Scientist: Let's start with how the starting design sits. The target is the DNA-binding HTH domain-containing protein from Candidatus Rhodobacter lobularis, and the binder is an 80-residue minibinder.
Target sequence: MRIEFSIMNNRDEIAGLITALDKMAPAGMALGLHIAFTAPRFMIQTYPRKWLEIYNAKGLLYHDPVVQWGFQNNGTIRWRELAEDDPKDVMGQASRFGMTHGVMVALSSSNIRSFGGFARSDRDFLDVEIDELESIVNQLHHATEHMSDEDIQALRDMSDRLTRG
Starting binder: MTEVEKRAKEFLKTYEEKGEPYLKNPEEFIDLVIDVIEEEGLKNLEHNPSPEELRERIKENAPFYMLLLIKYVKKIEEQE

Here is the predicted structure of the unmutated complex.
């Protein structure tokens, strides 16, 4: 019974949570769920396509202090708090695509890690907004624990539809 | 130094200079990642994917598997 309720409502719950995150991060997000070693089992990525192309082409993942923090910490941090540890100026490059303010949210539950970055252009995130982001990421972490291949594909499709550009 | 270690160091040297070589040489990248996983004894993951499934995961998550290679090479260089 509990498994049946989880399966029946799980996709709608996940979609609602992703929609809520998308609204809170108008410049986009990148959220890796259930990370084994370095690779997430699920990835939600809505940052502008042109930025993603540059980010990947220049290998910025490997020099991104925000991502490094996400691998090593739990909790939240504003991107500006990591500005002095940004040797490739990842944040400066990102700002040209509207990602001028951001927050990293990272958690580990039952030794499974999930983390993601959330961006906006108009102002920095308020503390209450950061708390809400953390709550939604935690809910997504748990809601995605037992996803089928079809559910994973639906997440990818939704992420692609929400990607800026 | 093993052949896999040598290949990984050379592959990353190209990446630092030219961007994303896994887009240009995807089969070489996938083969290398698989060889690193095998050498490091990572095959015993809880979800042991088939060879075909593993290759597809690496292809779909290439930037994160590049990070695996970077950590592997850094570990080797720290021991040298």
């Amino acid at each position: 019974m509990r498994i049946e309720f989880s399966i029946m409502n799980n996709r709608d719950e996940i979609a609602g949570l992703i929609t809520a995150l998308d609204k809170m991060a108008p410049a986009g997000m990148a959220l890796g769920l259930h990370i084994a070693f370095t690779a997430p089992r699920f990835m939600i990525q809505t940052y502008p396509r042109k930025w993603l192309e540059i980010y990947n082409a220049k290998g910025l993942l490997y020099h991104d202090p925000v991502v490094q923090w996400g691998f090593q910490n739990n909790g939240t941090i504003r991107w500006r708090e990591l500005a002095e540890d940004d040797p490739k100026d990842v944040m400066g490059q990102a700002s040209r695509f509207g990602m001028t303010h951001g927050v990293m949210v990272a958690l580990s539950s039952s030794n499974i890690r999930s983390f993601g970055g959330f961006a906006r252009s108009d102002r920095d995130f308020l503390d209450v907004e950061i708390d809400e982001l953390e709550s939604i990421v935690n809910q997504l972490h748990h809601a995605t624990e037992h996803m089928s291949d079809e559910d994973i594909q639906a997440l990818r499709d939704m992420s692609d539809r929400l990607t800026r550009g | 130094m093993t052949e896999v270690e040598k290949r990984a160091k050379e592959f990353l040297k190209t990446y630092e200079e030219k961007g994303e070589p896994y887009l240009k040489n995807p089969e070489e990248f996938i083969d290398l990642v698989i060889d690193v996983i095998e050498e490091e004894g990572l095959k015993n993951l809880e979800h042991n994917p088939s060879p075909e499934e593993l290759r597809e995961r690496i292809k779909e998550n290439a930037p994160f598997y590049m990070l695996l290679l970077i950590k592997y090479v850094k570990k080797i260089e720290e021991q040298e």

Colleague: The binder mostly lays its helix 3 on the target. F64 is central: its side chain packs among the target's T38, A39, P40, M43 and L61, and its backbone hydrogen-bonds to T38. L67 reaches the target's T38, Y62 and F71, while M66 and I70 press on Y62, as does Y15 from helix 1. Y65 covers A39, L42 in a loop meets F37, and E60 forms a salt bridge with R156. All of this is modelled: the structures and the rankings alike are computed, and no laboratory measurement of binding supports them.

Scientist: The first candidate carries two substitutions in helix 3, L to Q at position 67 and L to H at position 68. L67 packs on the target's T38, Y62 and F71, and L68 only grazes T38. How does it fare?

Colleague: It scores below the starting design, which remains the best design so far. The model gives no trustworthy placement for either new side chain. Putting polar groups where L67 meets aromatic rings probably costs greasy contact, though the pair can't be split.

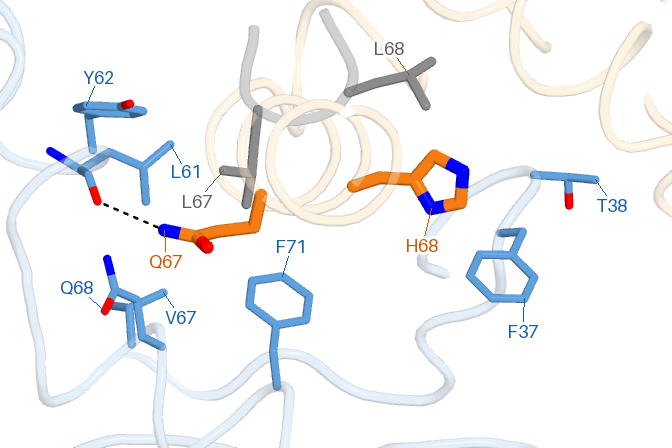
Close-up of L67Q and L68H near the target's F37, T38, Y62 and F71, with the old side chains gray, the new ones orange and the target's residues blue. Here and below, any dashes link polar atoms that lie close in one sampled model; a bond that most other predictions lack is treated as absent in the text.

Scientist: Next, I to T at position 70, near the end of helix 3. I70 rests on the target's Y62. Does a smaller, partly polar residue serve there?

Colleague: The predicted effect is negative, so the starting design stays in place. T70 has no reliable modelled position. Threonine is smaller and less greasy than isoleucine, which likely makes it a weaker partner for the Y62 ring.

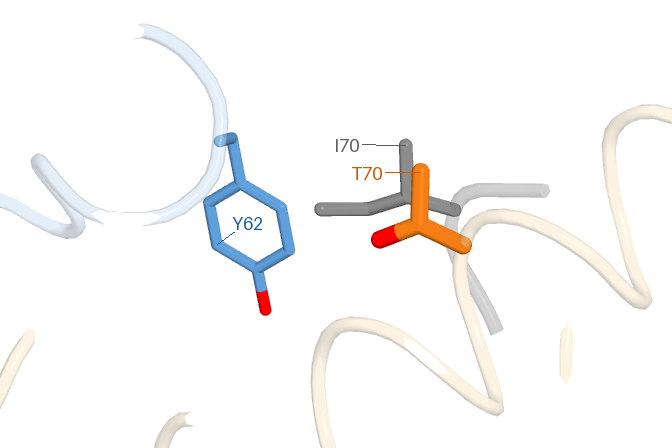
Close-up of I70T beside the target's Y62.

Scientist: Then Y to R at position 65, also in helix 3, where Y65 packs on the target's A39. What does a long charged side chain do?

Colleague: This one also scores below the best design so far, and the starting design carries on. The pose is again too uncertain to read contacts from. A plausible reason is that A39 is small and nonpolar and offers a positive charge nothing in return.

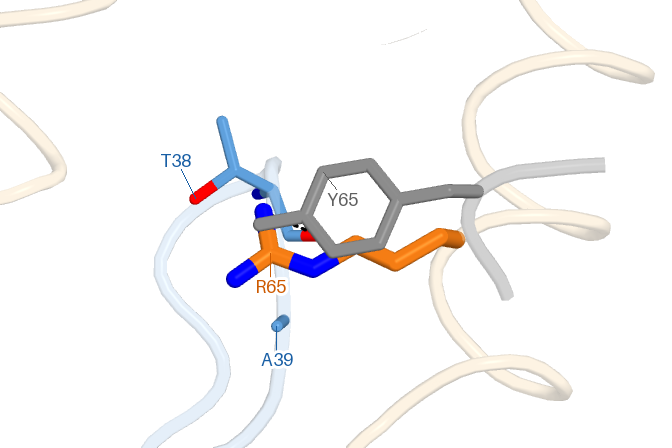
Close-up of Y65R near the target's T38 and A39.

Scientist: The fourth candidate puts two phenylalanines into helix 3: N to F at position 61 and L to F at position 68. N61 hardly meets the target's A39 and P40, and L68 hardly meets T38.

Colleague: Here the predicted effect is positive, and the candidate becomes the best design so far. F61 now packs on the target's A39, P40, F42 and M43, and F68 packs on T38. The side chain of R57 also hydrogen-bonds to the backbone of R41, while F64 loses its backbone bond to T38. The larger nonpolar surface probably helps, but the two substitutions share the credit.

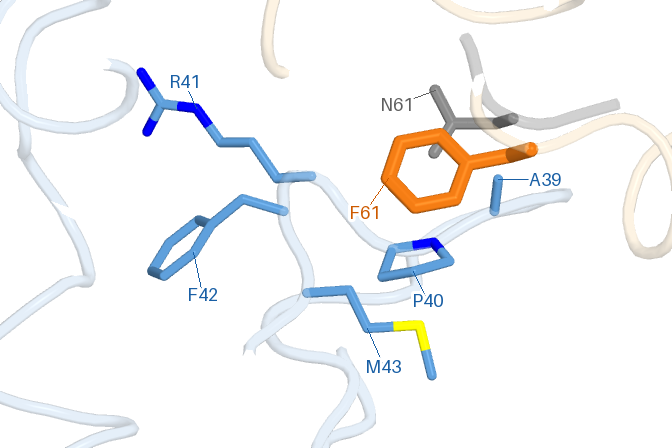
Close-up of N61F near the target's A39, P40, F42 and M43.

Scientist: Building on that, F to W at position 64. F64 now packs on the target's A39, P40, L61 and F71. Is there room for a bigger ring?

Colleague: There seems to be: it scores far above the previous best and replaces it. W64 keeps all four contacts and adds M43 and F115. A larger aromatic surface in a nonpolar pocket is the likely reason, and as a single substitution it earns the gain alone.

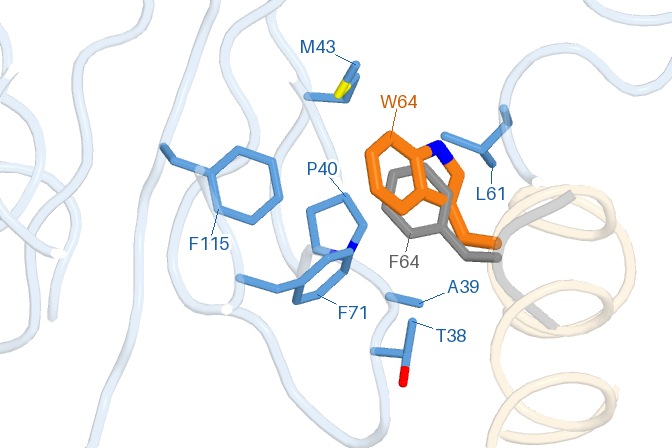
Close-up of F64W among the target's A39, P40, M43, L61, F71 and F115.

Scientist: Now the loop after helix 1, with E to Y at position 20. E20 packs on the target's N56 and A57.

Colleague: The predicted effect is negative, so E20 stays. Y20 leaves N56 and A57 for K58 and G59, and the whole pose shifts. Y22 and L23 pick up contacts with N56 and A57, yet these don't make up for it. The ring may simply be too bulky here.

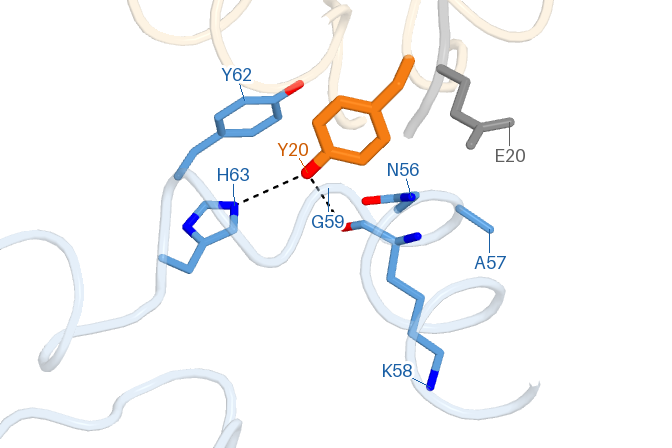
Close-up of E20Y near the target's N56, A57, K58 and G59.

Scientist: Same position, same starting point, but E to Q at position 20. That keeps the length and drops the charge.

Colleague: This candidate scores above the best design so far and takes its place. Q20 holds on to A57, adds K58 and G59, and hydrogen-bonds to Y62. Y22 now packs on N56 and its side chain bonds to that residue's backbone. Y20 was uncharged too, so losing the charge can't be the whole story; a slim polar side chain seems to fit better than a bulky ring.

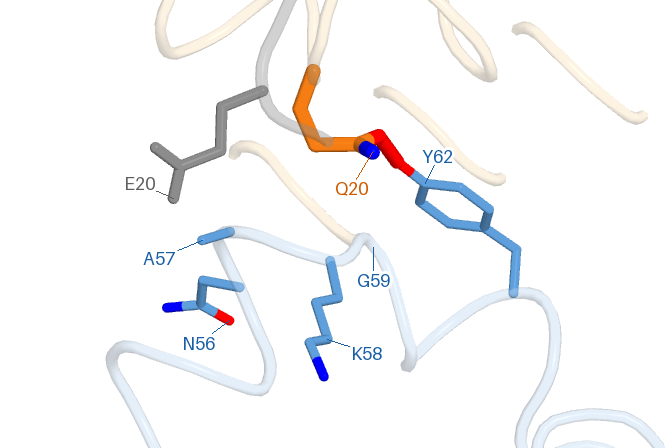
Close-up of E20Q near the target's N56, A57, K58, G59 and Y62.

Scientist: Back to helix 1: Y to F at position 15, which removes only a hydroxyl. Y15 packs on the target's Y62.

Colleague: It scores far below the best design so far, which is kept. F15 still packs on Y62, so the direct contact survives. Elsewhere, Y22 loses its packing on N56 and E46 its hydrogen bond to T38. The contacts don't really explain so large a predicted drop.

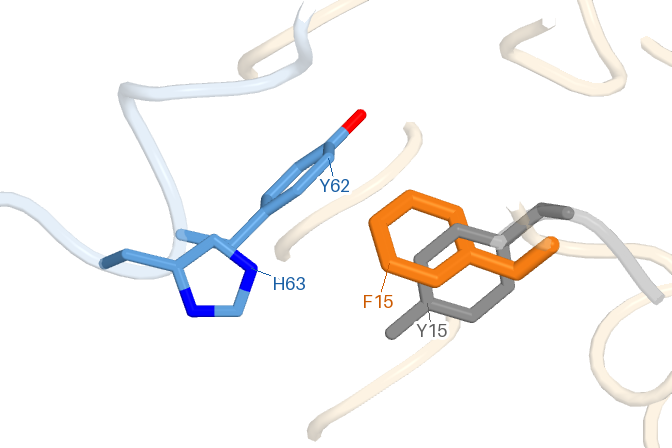
Close-up of Y15F near the target's Y62 and H63.

Scientist: Two loop substitutions next, Y to L at position 22 and L to H at position 23. Y22 packs on the target's N56 and bonds to its backbone, and L23 packs on A57.

Colleague: The predicted effect is strongly negative, and the best design so far is unchanged. Neither new residue holds a lasting contact, and Q20 loses its contacts with A57, G59 and Y62. Leucine can't make the hydrogen bond that tyrosine's side chain made, which may matter, though H23 could share the blame.

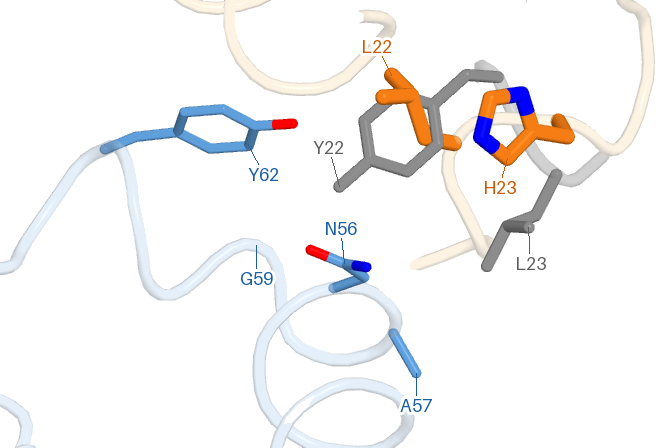
Close-up of Y22L and L23H near the target's N56, A57, G59 and Y62.

Scientist: Position 22 again, Y to M, together with L to F at position 45. L45, in another loop, packs on the target's F37.

Colleague: Far below the best design so far is where this one scores, so it goes no further. F45 still packs on F37, but M22 has no steady partner, and Q20 again loses G59 and Y62. Methionine, like leucine, lacks the hydroxyl for that bond. The pairing still prevents a firm verdict on either substitution.

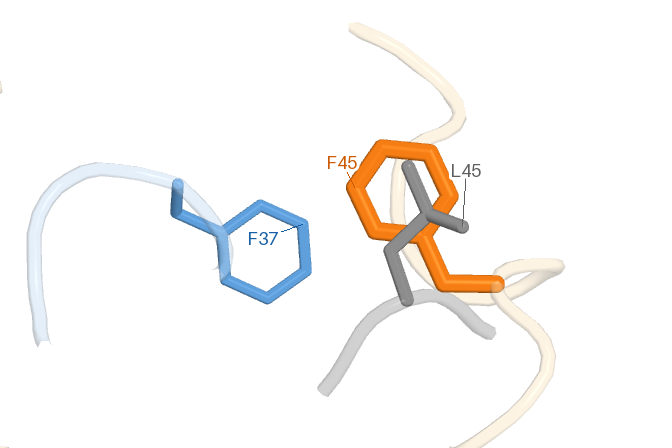
Close-up of L45F near the target's F37, with the old binder laid onto the new pose.

Scientist: In helix 1, Y to M at position 15 and E to H at position 16. Y15 packs on the target's Y62; E16 lies close to H63 and K88 without much contact.

Colleague: The predicted effect is negative by a wide margin, and both original residues stay. No dependable pose comes out. One inference is that the pair gives up an aromatic ring facing Y62 and an acid near the positive K88, but the two losses can't be weighed separately.

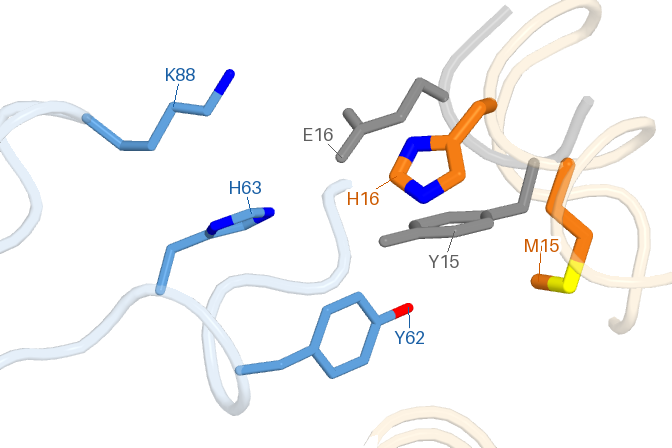
Close-up of Y15M and E16H near the target's Y62, H63 and K88, laid onto the earlier design's pose.

Scientist: Now E to Y at position 46, in a loop, with F to Q at position 68 in helix 3. E46 packs on and hydrogen-bonds to the target's T38, which F68 also covers.

Colleague: That candidate scores far below the best design so far, which holds. Y46 does find partners, packing on A36 and bonding to the backbones of A36 and A39, and Q68 packs on F37. Even so, Q20 loses its bond to Y62. Swapping a phenylalanine for a polar side chain probably hurts, but Y46 may contribute.

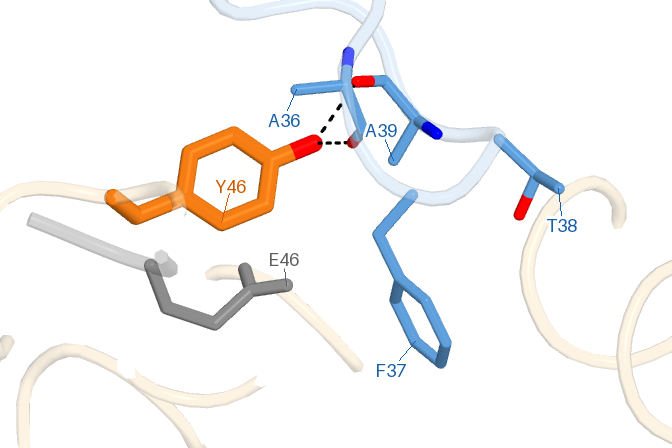
Close-up of E46Y near the target's A36, F37, T38 and A39.

Scientist: Two more loop substitutions: L to K at position 23 and N to D at position 44. L23 packs on the target's A57, and N44 has no lasting contact.

Colleague: The pair scores above the previous best and becomes the best design so far. K23 touches nothing steadily, while D44 packs on A36. Q20 trades K58, G59 and its bond to Y62 for N56, the backbone of G19 bonds to Y62, and I37 reaches F37. These gains and losses don't clearly explain the result, and neither substitution can claim it.

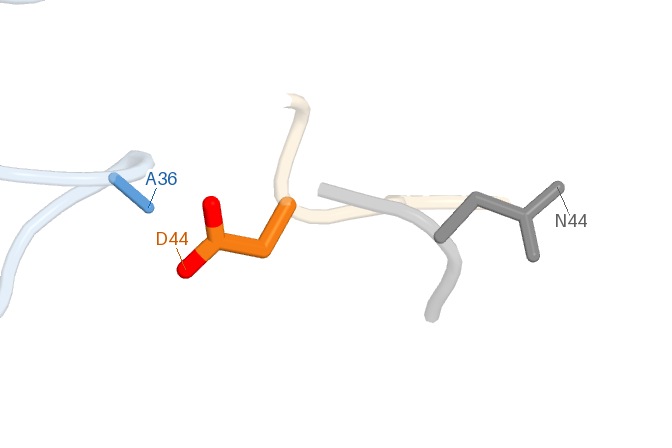
Close-up of N44D near the target's A36, with the old binder laid onto the new pose.

Scientist: E to D at position 16, then. In this design E16 forms a salt bridge with the target's K88.

Colleague: It scores neither above nor below in any meaningful way, so E16 is retained. D16 hydrogen-bonds to H63 instead of pairing with K88. Both side chains are acidic, and either seems to find a partner on this patch.

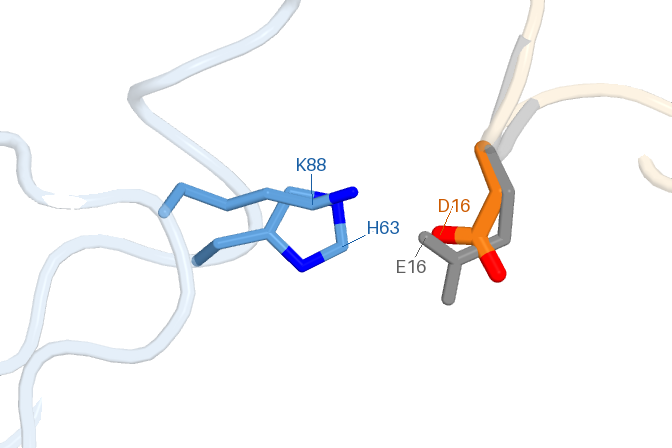
Close-up of E16D near the target's H63 and K88.

Scientist: Last, F to V at position 61 and L to S at position 67, both in helix 3. F61 packs on the target's P40 and M43, and L67 on Y62 and F71.

Colleague: The predicted effect is heavily negative, and the candidate is dropped. V61 only skims A39 and P40, and S67 loses F71 while touching L61 and Y62. Both replacements are smaller, so lost nonpolar surface is the likely cause, in shares we can't assign.

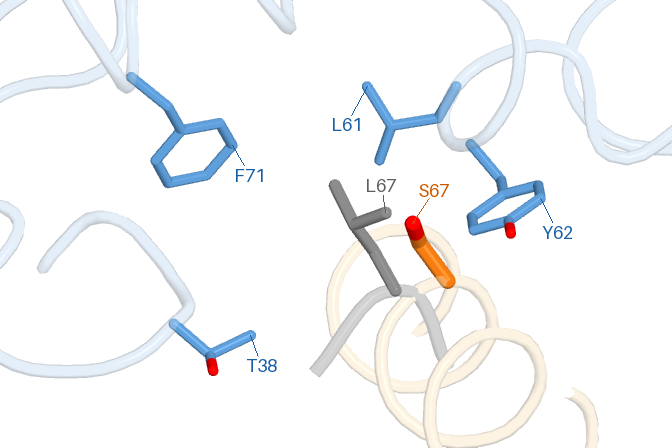
Close-up of L67S near the target's T38, L61, Y62 and F71.

Scientist: So which design stands at the end?

Colleague: The one with K23 and D44, which also carries Q20, F61, W64 and F68. It is predicted to score far above the starting design.
Final binder: MTEVEKRAKEFLKTYEEKGQPYKKNPEEFIDLVIDVIEEEGLKDLEHNPSPEELRERIKEFAPWYMLFLIKYVKKIEEQE

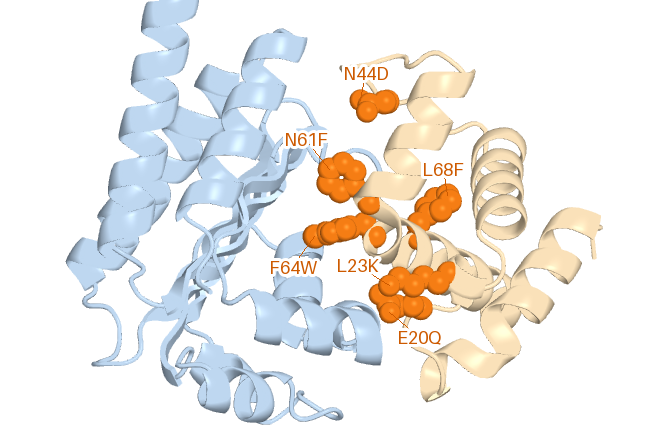
The whole final complex, target pale blue and binder pale orange, with the side chains that differ from the start as orange spheres.

Scientist: What does this target want from a binder, then?

Colleague: The predictions favor a broad, nonpolar helix 3. Position 64 is the clearest case: a large aromatic, best as tryptophan, sits among A39, P40, M43, L61, F71 and F115. Phenylalanine at 61 and 68 and leucine at 67 look favorable, though those substitutions were only tried in pairs. Isoleucine at 70 suits Y62 better than threonine, and tyrosine at 65 suits A39 better than arginine.

Around that core, the predictions favor keeping tyrosine at 15, even though the contacts don't show why phenylalanine falls short. An acid at 16 suits H63 and K88, and at 20 a slim, neutral glutamine beats both glutamate and tyrosine. Tyrosine at 22 seems worth keeping, with some doubt: both replacements came with a partner, and the final model shows no contact for it. Position 23 tolerates lysine, at least alongside D44. What to avoid is polar, charged or undersized side chains where helix 3 meets the target's nonpolar surface, and bulk at position 20.